Substitutions in an antibody Fv against a Paraglaciecola YqcC family protein

The Fv covered a largely nonpolar surface of its target, a YqcC family protein from Paraglaciecola. The patch combined a loop rich in proline and valine with a helical stretch bearing isoleucine and leucine, and included a histidine and a few charged residues. Every effect reported here rests on the computed rating of a predicted interface, with neither structures nor outcomes measured.

Target sequence, possibly one domain of the protein: MPRSYSEVEIQLEKLTENLQNTGLWSDKQPSQEAMASVVPFAVDTMPLENWLQFIFIPNMRELIKNKLPLPSKLKILPIAELSFVHVANKQFLLTNIRNIDELFDGELDE

Starting Fv: VH: DVQLQESGPSLVKPSQTLSLTCSVTGDSVSSDLWSWIRKFPGNRLEYMGFVYDDELPAYNPSLKSRISITRDTSKNQYYLDLNSVTTEDTATYYCANTYKGYWGQGTLVTVSA VL: DIVLTQSPATLSVTPGNSVSLSCRASQSVYKRLHWYQQKSHESPRLLIKYADERVSGIPSRFSGSGSGTDFTLSINSVETEDFGMYFCQQLYMFPYTFGGGTKLEIK

Numbering runs sequentially along each chain, without an antibody numbering scheme. Binder residues are marked VH or VL, and unmarked residues belong to the target. Each mutant was compared with the parent sequence, meaning the best design up to that point.

VH P57K, in CDR-H2, ranked higher than the starting design. The proline had grazed P40, and the lysine only grazed V39 and V43, but the whole pose shifted. VH L56 came to rest on F41 and V43, while VH Y52 gained L82 and gave up both F41 and its hydrogen bonds to the backbone of K75 and I79. Removing a rigid proline may have let the loop settle against the nonpolar patch. This mutant became the parent sequence.

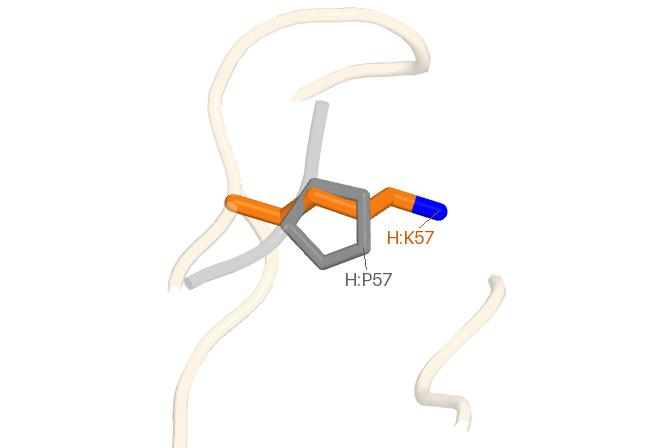
VH P57K, with the old binder laid onto the new pose and no target residue near enough to draw; close-ups show the old side chain in gray, the new one in orange and target residues in blue. In every panel, a dashed line is a polar contact in that particular model; the discussion ignores those that don't recur across predictions.

With VH Y99V, in CDR-H3, the design ranked far lower. The tyrosine had made only light contact with L82, yet the valine mutant could not be placed on the target with confidence. So slight a contact did not explain the loss, although the ring may have supported the neighbouring loops.

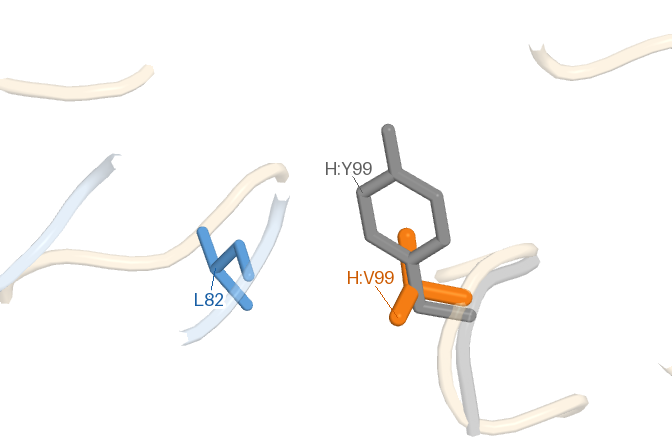
VH Y99V beside target L82, with the mutant laid onto the earlier design's pose.

The CDR-L3 substitution VL F94W also ranked far lower. The phenylalanine had lain against D44 in the target loop, and with tryptophan no reliable binding arrangement emerged. The larger double ring may have been a poor fit for the space.

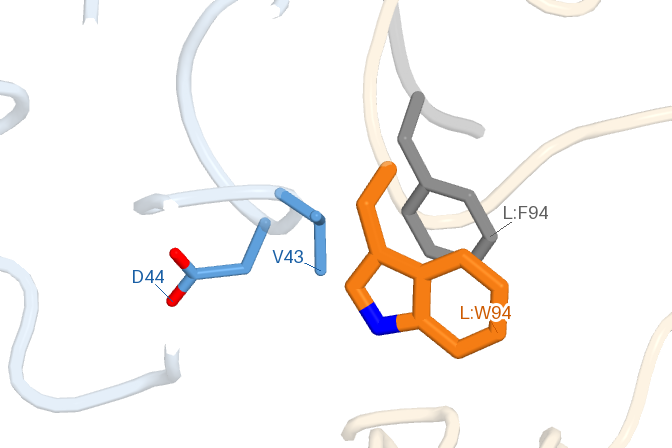
VL F94W with target V43 and D44.

Lengthening an acidic side chain in CDR-H1, VH D32E, gave a lower rank. Aspartate and glutamate both just brushed L82, so the contacts offered no clear reason for the difference.

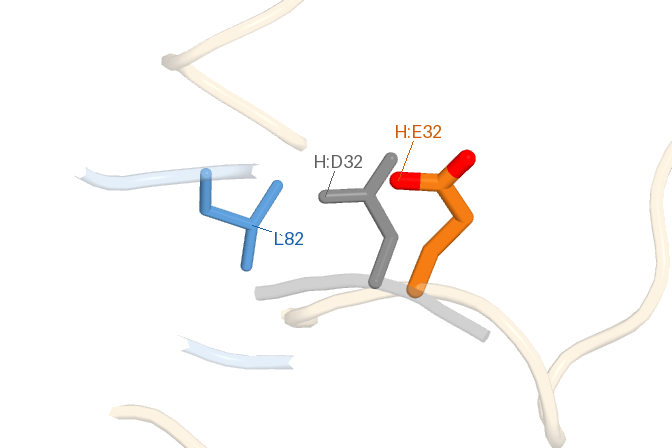
VH D32E with target L82.

VL R32S, in CDR-L1, ranked higher. The arginine had formed a salt bridge with E49 and had both packed against and hydrogen-bonded to H86, whereas the serine only skimmed H86. Its neighbours took over: VL Y92 gained packing and a hydrogen bond with E49, and VL Y30 moved against H86, although VL Y50 lost that histidine. The small side chain probably made room for the tyrosines, which seems to have been worth more than the salt bridge. The substitution was carried forward alongside VH P57K.

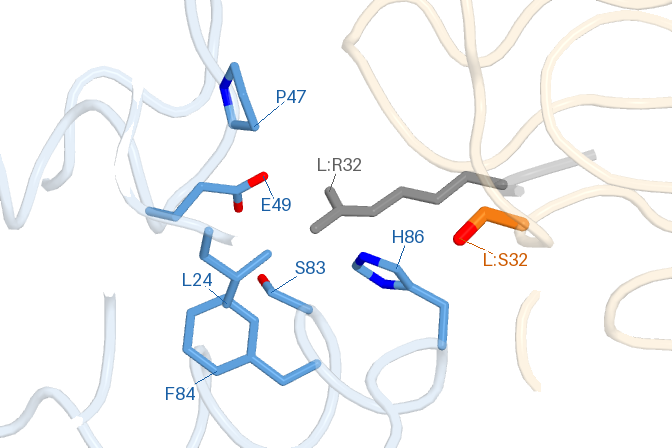
VL R32S with target L24, P47, E49, S83, F84 and H86.

A lower rank followed VL Y30R, in the same loop. The tyrosine had packed on H86; the arginine instead lay against L24 and formed a salt bridge with E49. VL Y50 and VL E53 picked up contacts with H86, but VL Y92 lost its own. Pairing charges with E49 apparently did not make up for taking an aromatic ring away from the histidine.

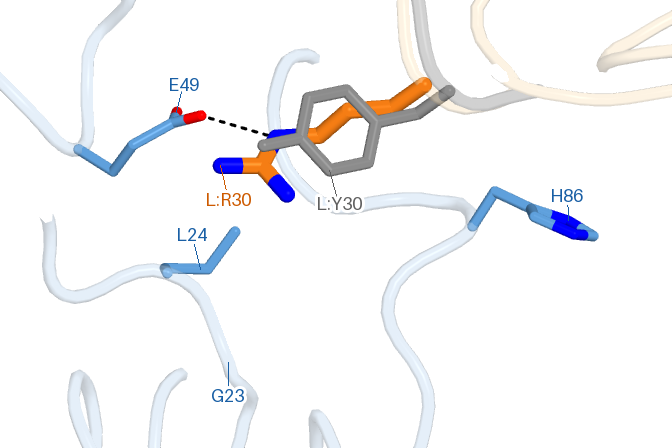
VL Y30R with target G23, L24, E49 and H86.

VL F94K ranked far lower than the parent sequence. Although a lysine might have paired with D44, where the phenylalanine had packed, the mutant had no dependable pose. A flexible, charged chain seemed unable to stand in for the flat ring.

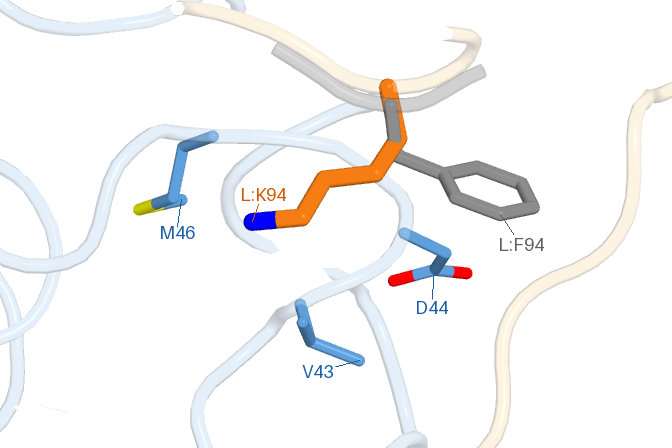
VL F94K with target V43, D44 and M46.

Shortening an acidic side chain in CDR-H2, VH E55D, left the rank about level. Both residues made only glancing contact with P40, consistent with a peripheral position where the length of the acid mattered little. The parent sequence was kept.

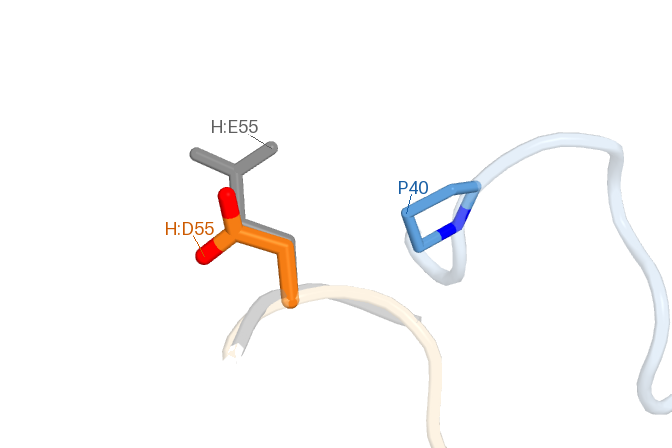
VH E55D with target P40.

VH Y52F, also in CDR-H2, produced a mutant that ranked higher. In the parent sequence the tyrosine only brushed P78, whereas the phenylalanine packed against P78, I79 and L82 on the target helix. VL Y50 also regained H86. The tyrosine's backbone hydrogen bonds had disappeared with the earlier shift in pose, so its hydroxyl may have become a polar group without a partner, keeping the ring off a nonpolar surface. This substitution joined the parent sequence, in which VL S32 now hydrogen-bonded to H86.

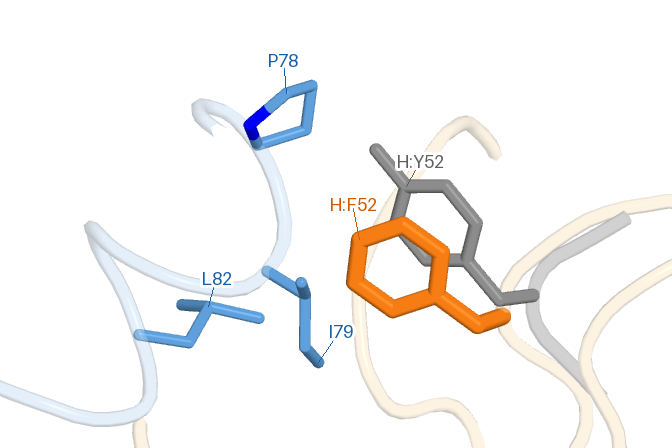
VH Y52F with target P78, I79 and L82.

Removing a CDR-L1 side chain with VL Y30G lowered the rank. The tyrosine's packing on H86 vanished, and glycine made no consistent contact with the target. The hydrogen bond from VL S32 to H86 and the packing of VL Y92 on E49 went too. Together with the arginine mutant, this suggested that the ring helped organize the contacts around the histidine.

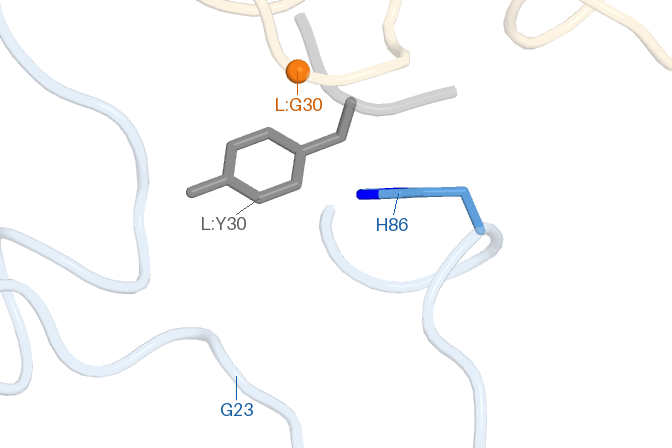
VL Y30G with target G23 and H86.

VL F94L ranked far lower. Leucine still packed on D44, as phenylalanine had, but VL S32 lost its hydrogen bond to H86 and VL Y92 no longer lay against E49. Since tryptophan, lysine and leucine had all fared poorly, the position appeared to depend on the particular size and shape of phenylalanine, perhaps to hold CDR-L3 in place.

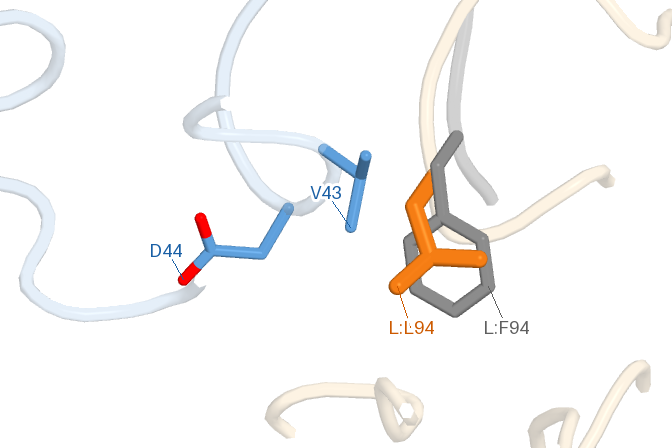
VL F94L with target V43 and D44.

The VL S32H mutant ranked far below the parent sequence. The serine's hydrogen bond to H86 gave way to marginal contacts with S83 and H86. VL M93 gained packing on T45, but VL Y92 lost its packing on E49, a contact that had first appeared when arginine was removed from this position. The imidazole ring probably crowded the site again.

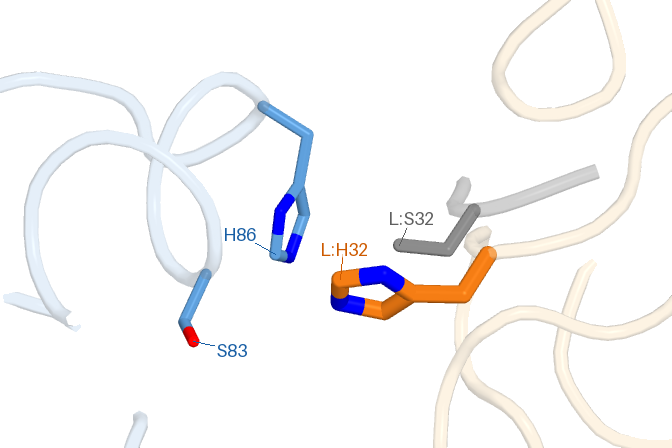
VL S32H with target S83 and H86.

For VL M93W, in CDR-L3, the rank was lower. Methionine and tryptophan both packed on P47, so the larger side chain found no new partner, and the hydrogen bond between VL S32 and H86 was lost. The rigid ring may have nudged VL out of position where flexible methionine could adapt.

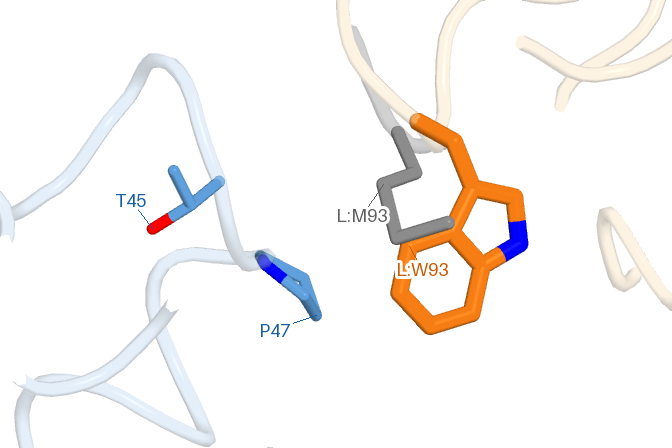
VL M93W with target T45 and P47.

VH L56R, in CDR-H2, ranked lower. The leucine had nestled among P40, F41, V43 and I79; of these the arginine kept only P40, and it added a hydrogen bond to the backbone of L74. The pose shifted, bringing VH S30 and VH S31 to D109 and VH S31 to K75, while VH L33 and VH F52 left L82 and VL S32 lost its bond to H86. A charged group was probably ill suited to this hydrophobic cluster, and the new polar contacts did not appear to compensate.

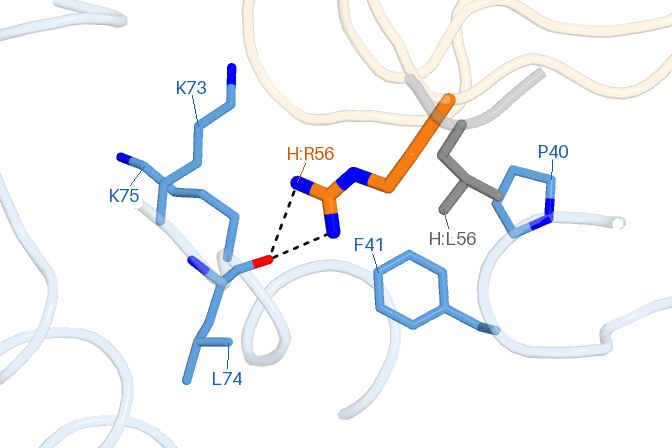
VH L56R with target P40, F41, K73, L74 and K75, the old binder laid onto the new pose.

With VL S32I the design ranked far lower. Isoleucine packed on H86 but could not supply the serine's hydrogen bond, and VL Y92 again lost its packing on E49. Arginine, histidine and isoleucine differ widely in chemistry, yet each ranked below serine, which pointed to bulk as the shared problem.

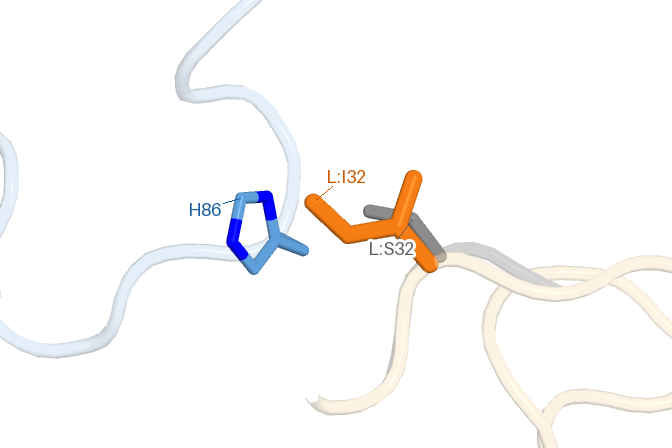
VL S32I with target H86.

The best design overall carried VH P57K, VL R32S and VH Y52F. It ranked far higher than the starting Fv, and its predicted interface was of moderate confidence. Whether it really binds remained unknown.

Final Fv: VH: DVQLQESGPSLVKPSQTLSLTCSVTGDSVSSDLWSWIRKFPGNRLEYMGFVFDDELKAYNPSLKSRISITRDTSKNQYYLDLNSVTTEDTATYYCANTYKGYWGQGTLVTVSA VL: DIVLTQSPATLSVTPGNSVSLSCRASQSVYKSLHWYQQKSHESPRLLIKYADERVSGIPSRFSGSGSGTDFTLSINSVETEDFGMYFCQQLYMFPYTFGGGTKLEIK

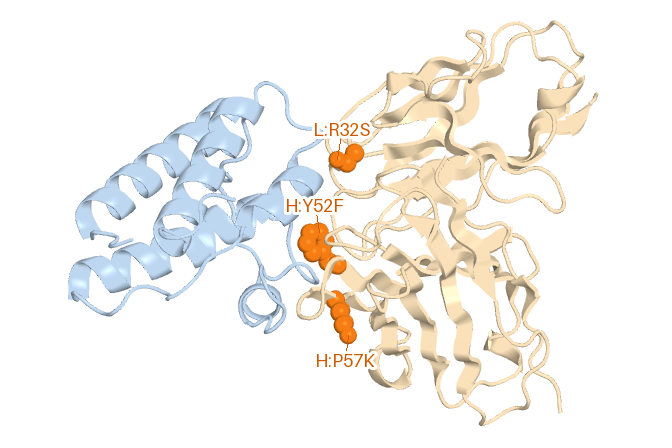
The whole final complex, with the target in pale blue, the binder in pale orange and the side chains that differ from the start as orange spheres.

On the VH side, the predictions favored nonpolar side chains against the target's hydrophobic patch: phenylalanine at VH 52 on P78, I79 and L82, and leucine at VH 56 among P40, F41, V43 and I79. VH L33 and VH F50, which were not varied, completed the cover over L82 and V43. Lysine was preferred to proline at VH 57, and tyrosine to valine at VH 99, though neither made much direct contact.

On the VL side, the predictions favored a small hydrogen-bonding serine at VL 32 with the tyrosines VL Y30, VL Y50 and VL Y92 gathered around H86, the last also reaching E49. Methionine suited VL 93 against P47, and VL 94 called for phenylalanine against D44. The changes to avoid were bulk at VL 32 or VL 93, loss of the ring at VL 30 or VH 99, a longer acid at VH 32, replacement of VL F94, and charge at VH 56. Designs with a salt bridge from CDR-L1 to E49 ranked lower than the one that left that glutamate to VL Y92.